Our target was a nuclear transport factor 2 family protein from Bacteroidota, possibly just one domain of it: MVTETFAKSFADTWAAAWNAHNLDAILSHYSDNFTIETPMAAKLLAGNEGVVHGKEAVREYWQIGLQRIPDLHFEILDVLTGINSLTIYYINTATGRKSAESLFFNDTGKIHRAFVMYS

Our starting binder was a nanobody of 115 residues: QVQLQESGGGLVQAGGSLRLSCAVSGILVDLSVMYWYRQAPGKQRELVAIITIDGSTYYADSAKGRFTISRDNTKNTVYLQMDNLKPEDTAVYYCNAKRLLKSYWGQGTQVTVSS

Predicted starting complex, target first:
Amino acid sequence: MVTETFAKSFADTWAAAWNAHNLDAILSHYSDNFTIETPMAAKLLAGNEGVVHGKEAVREYWQIGLQRIPDLHFEILDVLTGINSLTIYYINTATGRKSAESLFFNDTGKIHRAFVMYS
Amino acid sequence: QVQLQESGGGLVQAGGSLRLSCAVSGILVDLSVMYWYRQAPGKQRELVAIITIDGSTYYADSAKGRFTISRDNTKNTVYLQMDNLKPEDTAVYYCNAKRLLKSYWGQGTQVTVSS
């Protein structure tokens, strides 16, 4: 069960990893087989329908994102909690784009599914 | 009431060292994500270093190998050790704490590195 205190502290830590542009720190929160569904993957990866599977493929996808937005910096607007999930609502100050990112935890406390929605 | 107070800035020759301190009251530094930022005249504020709740540290490329962030939980204080300083390190340095989605800033301390 995800508590409000855990969700807020996790979101602060998650944003710090992104703000450091540190792919190892970011990926440390995720299971080896996690999937991410995001419109950005369909846009950036030829032939991709918006779903990326596994740490290796997601690392390559996120590397492209960091290369395209070298001044990427996230500021959290709010965090919402589910049973074994949370949604981080944040702004990328480099682009002005707002995002909602829903993260689902497995039994070991790692993210195994993620869904990204853009403004 | 949360307060962050930076100190330890000043004038130093290139190649020298300074240690910045950020004394914190009202929140615990080991329950917060702590940042150092800097802002040079005419430039945007930029990230320098991060120490997370679990003590992991991260650095901007400009700081790697020269700067070290640390904390002393008993004094509720965060430090930035700056070695091999260069004129381009001249800036106002700011401490920032993120705790439960809230963001707290210090007033900044001036670092000036002369050639």
């Amino acid at each position: 069960m995800v508590t409000e205190t855990f969700a807020k502290s996790f979101a602060d830590t998650w944003a710090a990893a992104w703000n450091a542009h540190n792919l190892d720190a970011i990926l440390s929160h995720y299971s080896d087989n996690f999937t991410i569904e995001t419109p950005m993957a369909a846009k950036l990866l030829a032939g991709n329908e918006g779903v990326v599977h596994g740490k290796e493929a997601v690392r390559e996808y996120w590397q492209i994102g960091l290369q395209r937005i070298p001044d990427l910096h996230f500021e959290i607007l709010d965090v919402l909690t589910g049973i074994n999930s949370l949604t981080i609502y944040y702004i990328n100050t480099a682009t002005g784009r707002k995002s909602a990112e829903s993260l689902f935890f497995n039994d070991t406390g790692k993210i195994h599914r993620a869904f990204v929605m853009y403004s | 009431q949360v307060q962050l107070q930076e100190s330890g800035g000043g004038l130093v020759q290139a190649g020298g060292s300074l240690r910045l301190s950020c004394a914190v009251s009202g929140i615990l530094v080991d329950l917060s994500v702590m940042y150092w930022y800097r802002q040079a005249p005419g430039k945007q504020r930029e990230l320098v270093a991060i120490i997370t709740i679990d003590g992991s540290t991260y650095y901007a490329d400009s700081a790697k190998g020269r700067f070290t962030i640390s904390r002393d939980n008993t004094k509720n204080t965060v430090y930035l050790q700056m070695d091999n300083l260069k004129p381009e390190d001249t800036a106002v340095y700011y401490c920032n704490a993120k705790r439960l989605l809230k963001s707290y800033w210090g007033q900044g301390t001036q670092v000036t590195v002369s050639s």

I number both chains sequentially, without an antibody numbering scheme. The site on the target had a helical part, from T5 through D12 and A16 to A25. Beside it lay the strand residues E75, I76, D78 and V79, and the loop residues N22 and H73.

Every structure and outcome here was computed, with effects judged at the predicted interface, and nothing was measured. Each trial changed the current lead, the best binder up to that point, and was compared with it.

The first trial changed Y to K at position 35, beside CDR1. In the model, this appeared to leave the binder far worse at binding the target. Y35 had rested against the target's A16 and hydrogen-bonded to its N19, whereas the lysine variant could not be placed reliably. A flexible, charged chain was probably a poor substitute for a ring that both covered alanine and positioned a hydroxyl.

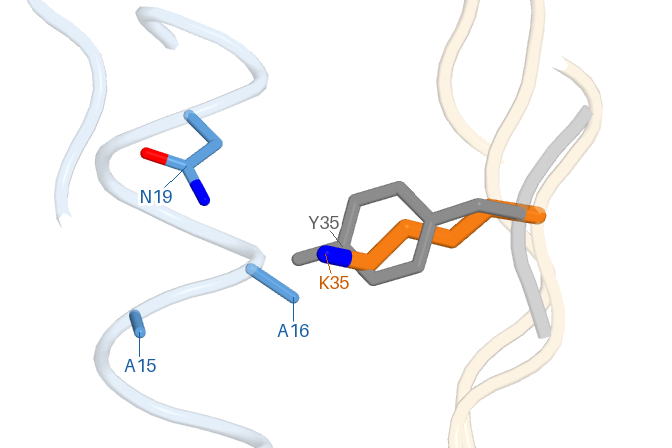
Y to K at position 35, overlaid on the earlier pose near the target's A15, A16 and N19, with the old side chain gray, the new one orange and target residues blue. The close-ups each come from a single predicted structure, whose polar contacts are dashed; the text counts only contacts that most of the models share.

Next came K to Y at position 98, in CDR3. The model suggested that this left affinity far lower than before. K98 had only grazed the target's D12 and E75, yet with tyrosine no convincing complex emerged. Both of those neighbours are acidic, so the positive charge may have mattered more than the light contact implied.

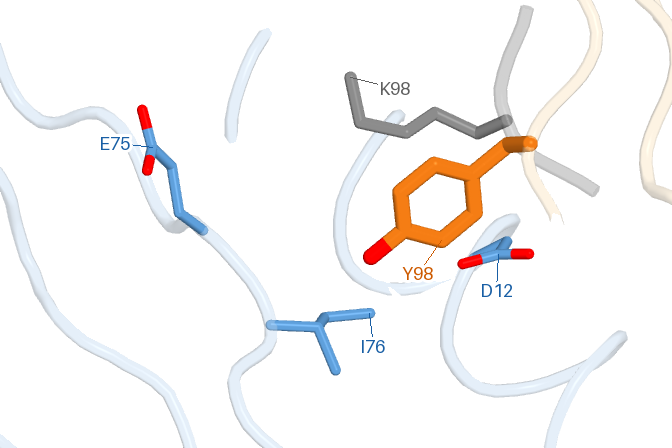
K to Y at position 98, with the target's D12, E75 and I76.

With L to G at position 101, also in CDR3, the binder was expected to bind far less avidly than the current lead. The leucine had nestled against the target's K8, I76, D78 and V79. Glycine kept only the backbone hydrogen bond to the target's D12, and the binder's Y35 also lost its packing against the target's A16. The side chain seemed to be an anchor between helix and strand.

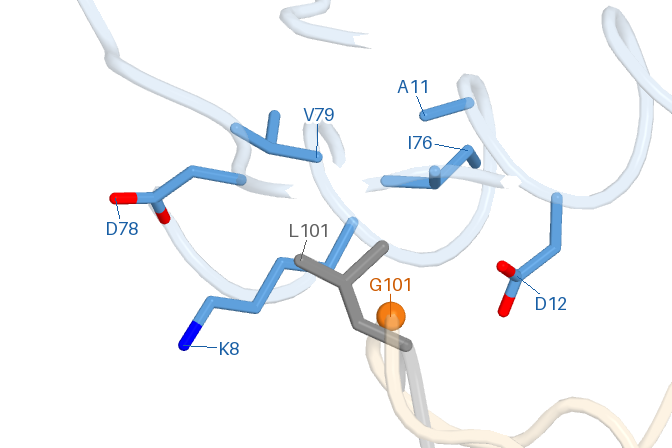
L to G at position 101, with the target's K8, D12, I76, D78 and V79.

The fourth trial combined I to D at position 50, in CDR2, with K to W at position 98. The pair appeared to leave the modelled binder far worse at binding, with no dependable pose. I50 had covered the target's A16 and A20, an unwelcoming surface for a carboxylate, while tryptophan removed the positive charge near the target's acids. Either change could have been responsible.

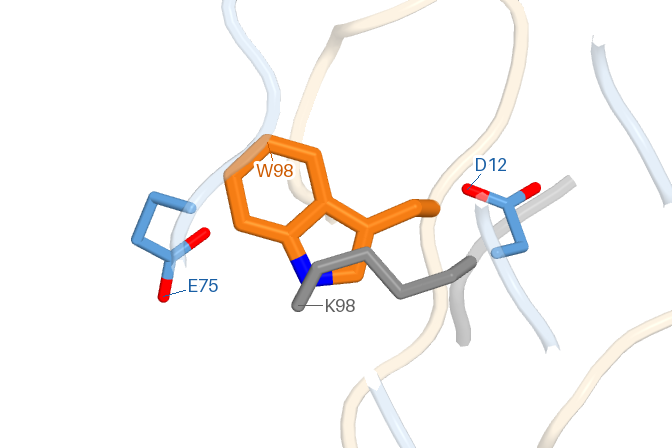
K to W at position 98, overlaid on the earlier pose near the target's D12 and E75.

For I to Y at position 53, in CDR2, the model suggested lower affinity than before. Isoleucine and tyrosine both just brushed the target's S9 and T13. The larger ring gained no grip, but the contacts did not explain the decline.

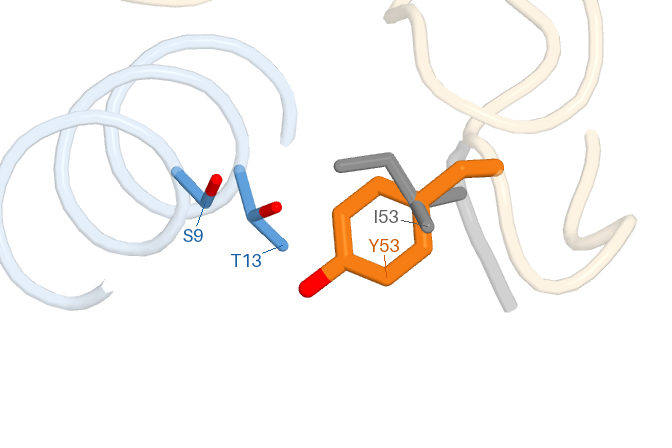
I to Y at position 53, with the target's S9 and T13.

The binder with V to S at position 33, in CDR1, was predicted to bind much less avidly than the current lead. V33 had pressed against the target's D12, and the serine variant found no trustworthy placement. Although aspartate is charged, this spot apparently suited a nonpolar side chain more than a small hydroxyl.

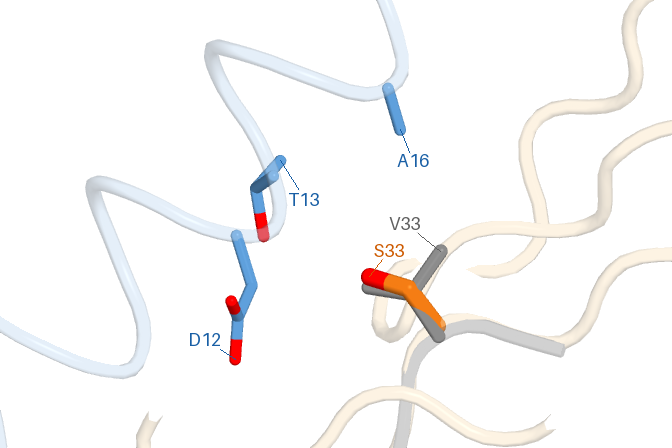
V to S at position 33, with the target's D12, T13 and A16.

In the model, L to M at position 100, in CDR3, left the binder about as good at binding as before. Methionine kept the leucine's packing against the target's K8 and the backbone hydrogen bond to D12, and it also reached the target's T5. The extra contact brought no clear benefit, so leucine stayed.

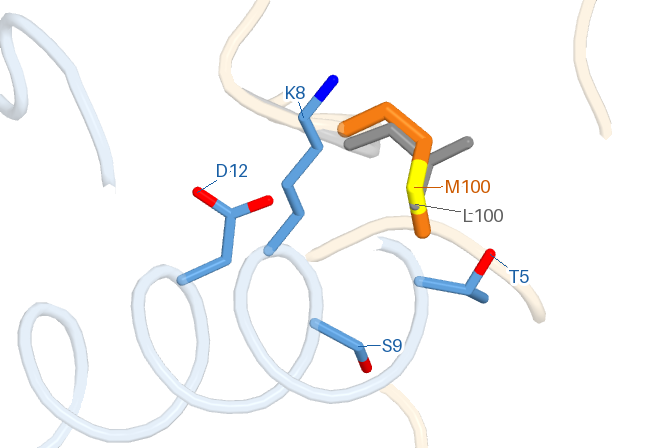
L to M at position 100, with the target's T5, K8, S9 and D12.

Then came V to T at position 33, which the model suggested left affinity far below that of the current lead. Where valine had sat against the target's D12, threonine gave no reliable complex. Threonine has nearly valine's shape, with a hydroxyl replacing one methyl. Taken with serine, it pointed to polarity as the likely problem.

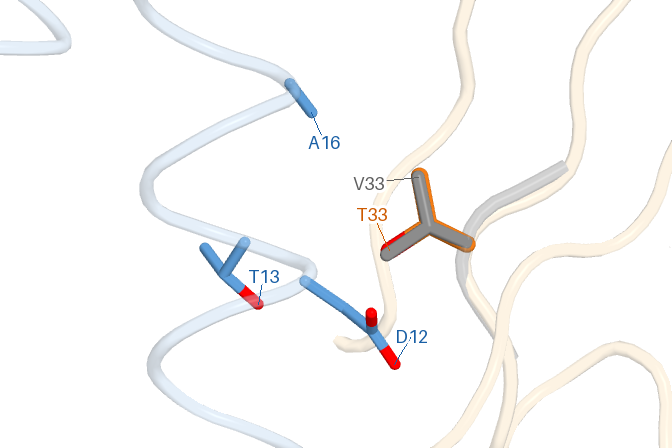
V to T at position 33, overlaid on the earlier pose near the target's D12, T13 and A16.

With L to T at position 28, in CDR1, the binder was expected to bind more avidly, and it became the current lead. Neither residue touched the target consistently, so the contacts offered no explanation. A smaller, more polar residue may have helped the loop settle.

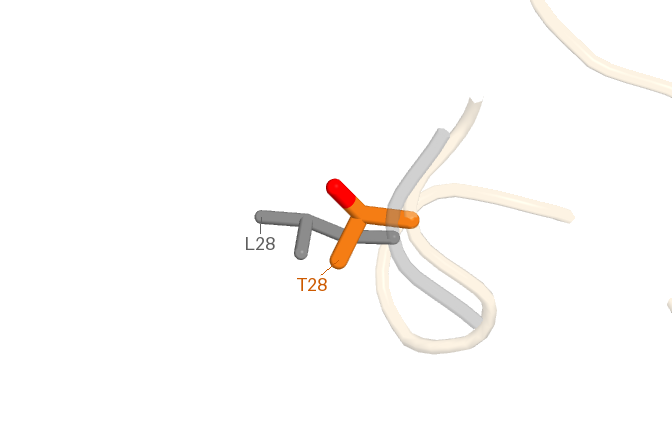
L to T at position 28, with no target residue close enough to be drawn.

The tenth trial changed R to P at position 99, in CDR3, and appeared to leave the modelled binder far worse at binding. Both residues only skimmed the target's D12. The binder even gained packing elsewhere, V33 against the target's A16 and L100 against its S9, so lost contacts were not the explanation. Proline restricts the backbone and lacks an amide hydrogen, which may have strained the loop.

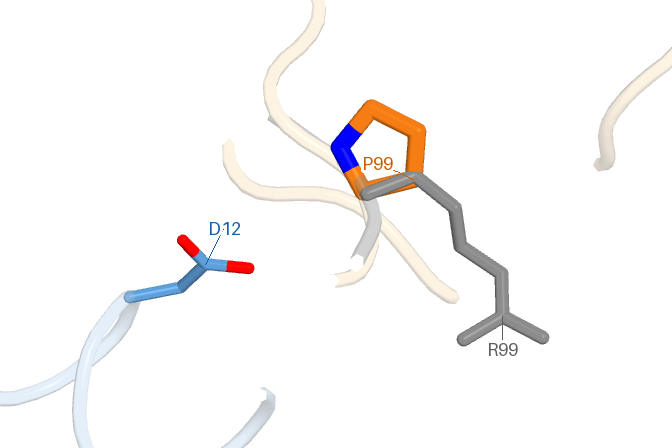
R to P at position 99, with the target's D12.

For L to T at position 31, in CDR1, the model suggested higher affinity than before. This variant became the current lead, keeping T28 as well. Again, neither residue made lasting contact with the target, so any benefit was presumably indirect.

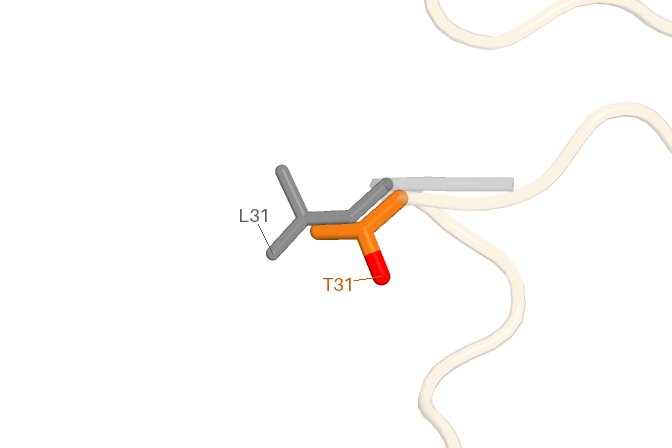
L to T at position 31, with no target residue close enough to be drawn.

The binder with K to P at position 98 was predicted to bind far less avidly than the current lead. In that lead, K98 formed a salt bridge with the target's E75, while the proline variant had no credible pose. Proline may have disturbed the backbone too, but every replacement tried here had removed the positive charge.

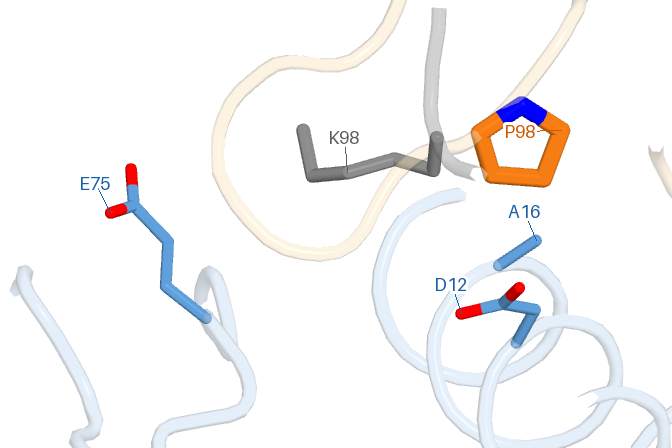
K to P at position 98, with the target's D12, A16 and E75.

The next trial paired T to V at position 52, in CDR2, with R to Y at position 99. In the model, they appeared to leave the binder better at binding, and both were carried into the current lead. T52 had hardly reached the target's A16, whereas V52 packed against its T13, plausibly a good partner because threonine offers a methyl group. Y99, like the arginine, merely grazed the target's D12. Elsewhere, the binder's K98 gained packing against that aspartate, and its framework Y37 lost a hydrogen bond to the target's H73. Neither change was tried alone, so the credit could not be divided.

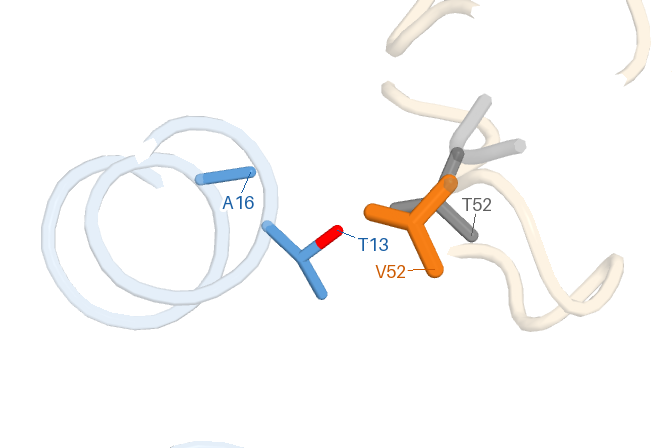
T to V at position 52, with the target's T13 and A16.

Then V to Y at position 33 came together with I to L at position 53. The model suggested that affinity fell far below its previous level. V33 had lain against the target's D12, and I53 by now against its S9, but the variant could not be positioned with confidence. Tyrosine may have been too bulky and polar for valine's place, though the leucine could also have contributed.

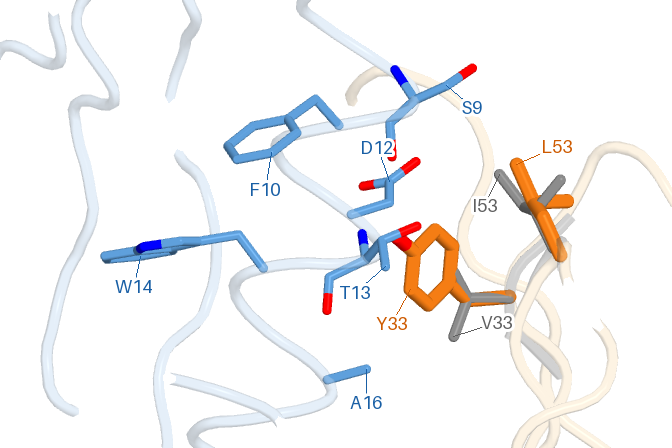
V to Y at position 33 and I to L at position 53, overlaid on the earlier pose near the target's S9, D12, T13 and A16.

With L to F at position 100, the binder was expected to bind about as avidly as the current lead. The leucine now touched the target's T5 and K8. Phenylalanine added the target's S9 and preserved the backbone hydrogen bond to D12. As with methionine, the position seemed to accept another hydrophobic shape without rewarding it, and leucine remained.

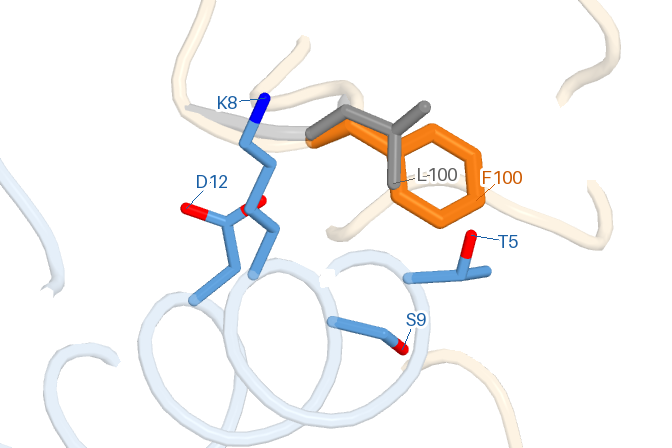
L to F at position 100, with the target's T5, K8, S9 and D12.

Y to L at position 35, combined with L to W at position 101, appeared to leave the modelled binder far worse at binding. No reliable pose remained. Leucine could not supply the tyrosine's hydrogen bond to the target's N19, and tryptophan may have overfilled the space by the target's I76 and V79. The trial could not separate these possibilities.

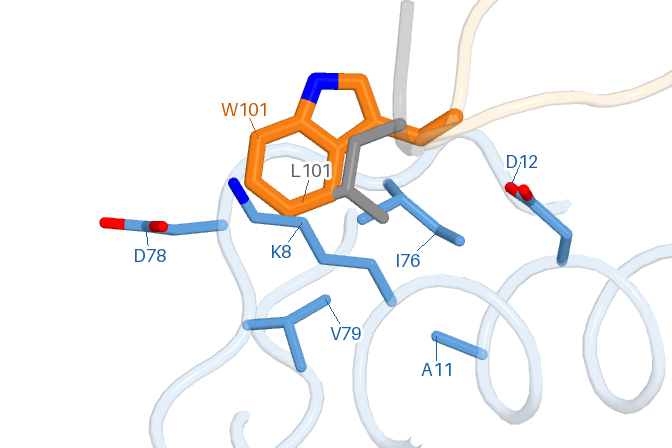
L to W at position 101, with the target's K8, D12, I76, D78 and V79.

Within CDR2, V to L at position 52 was paired with Y to R at position 58. The model suggested much lower affinity than before and gave no convincing complex. V52 had met the target's T13, while Y58 had lain across its A20 and A25. A longer leucine might have crowded the helix, or arginine might have matched the alanines poorly.

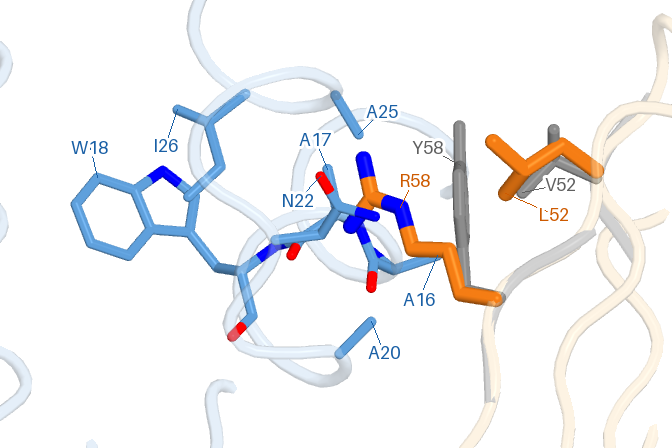
Y to R at position 58 and V to L at position 52, overlaid on the earlier pose near the target's A16, A20, N22 and A25.

The binder with T to S at position 28 was predicted to bind about as avidly as the current lead, which kept its threonine. Neither residue had a persistent contact with the target. Either small polar residue seemed to serve here.

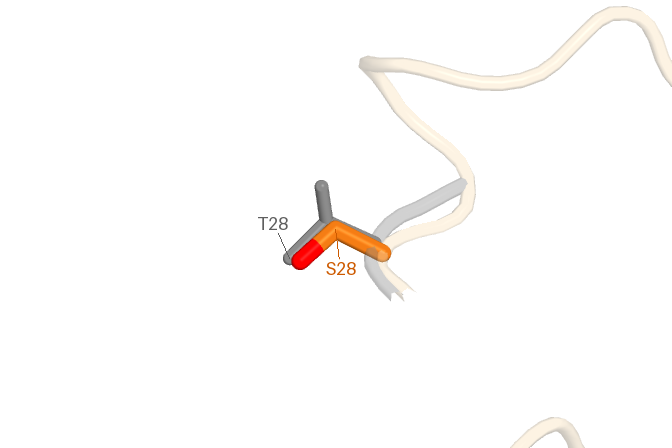
T to S at position 28, with no target residue close enough to be drawn.

In the model, L to Q at position 101 appeared to leave the binder far worse at binding. Glutamine kept the backbone hydrogen bond to the target's D12 and still touched K8 and V79, but lost I76 and D78. The binder's Y37 regained its hydrogen bond to the target's H73, and I50 reached the target's N19, without making up the loss. As with glycine, the missing ingredient was probably a well-fitting hydrophobic side chain.

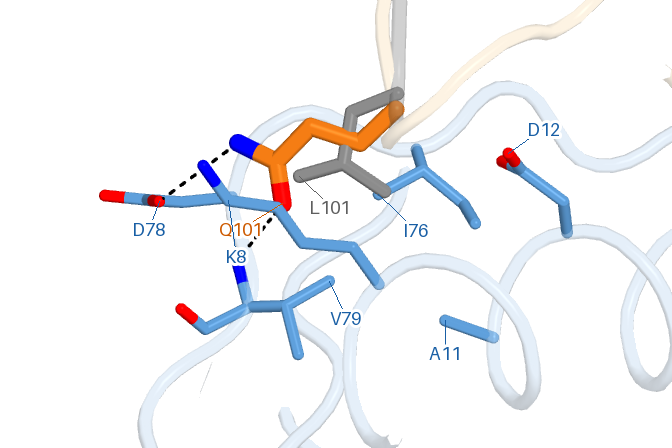
L to Q at position 101, with the target's K8, D12, I76, D78 and V79.

The best design overall therefore carried L to T at positions 28 and 31, T to V at position 52, and R to Y at position 99. It was predicted to bind far better than the starting nanobody, with a confidently modelled interface.

Its sequence was: QVQLQESGGGLVQAGGSLRLSCAVSGITVDTSVMYWYRQAPGKQRELVAIIVIDGSTYYADSAKGRFTISRDNTKNTVYLQMDNLKPEDTAVYYCNAKYLLKSYWGQGTQVTVSS

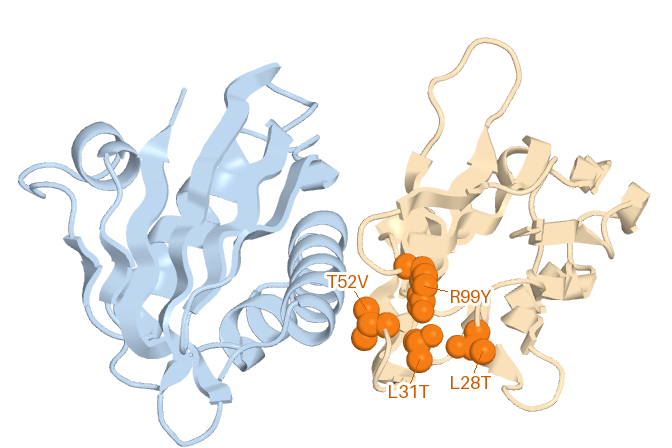
The final complex, with the target pale blue, the binder pale orange and the side chains that differ from the start as orange spheres.

So what did this target want from a binder? The predictions favored leucine at 101, set between the target's K8 and the strand around I76 and V79, with the backbone at 100 and 101 hydrogen-bonded to the target's D12. They favored a small, nonpolar valine at 33 against that same aspartate, a positive lysine at 98 facing the target's E75, and tyrosine at 35 for the target's A16 and N19.

In CDR2, the preferred design laid I50, V52, I53 and Y58 along the target's helical face, though only position 53 was tested alone. Position 100 accepted leucine, methionine or phenylalanine. Away from the interface, small polar residues were favored over leucine at 28 and 31.

The predictions argued against hydroxyls at 33, lysine at 35, a tiny or polar residue at 101, tyrosine at 53, proline at 98 or 99, and giving up the charge at 98.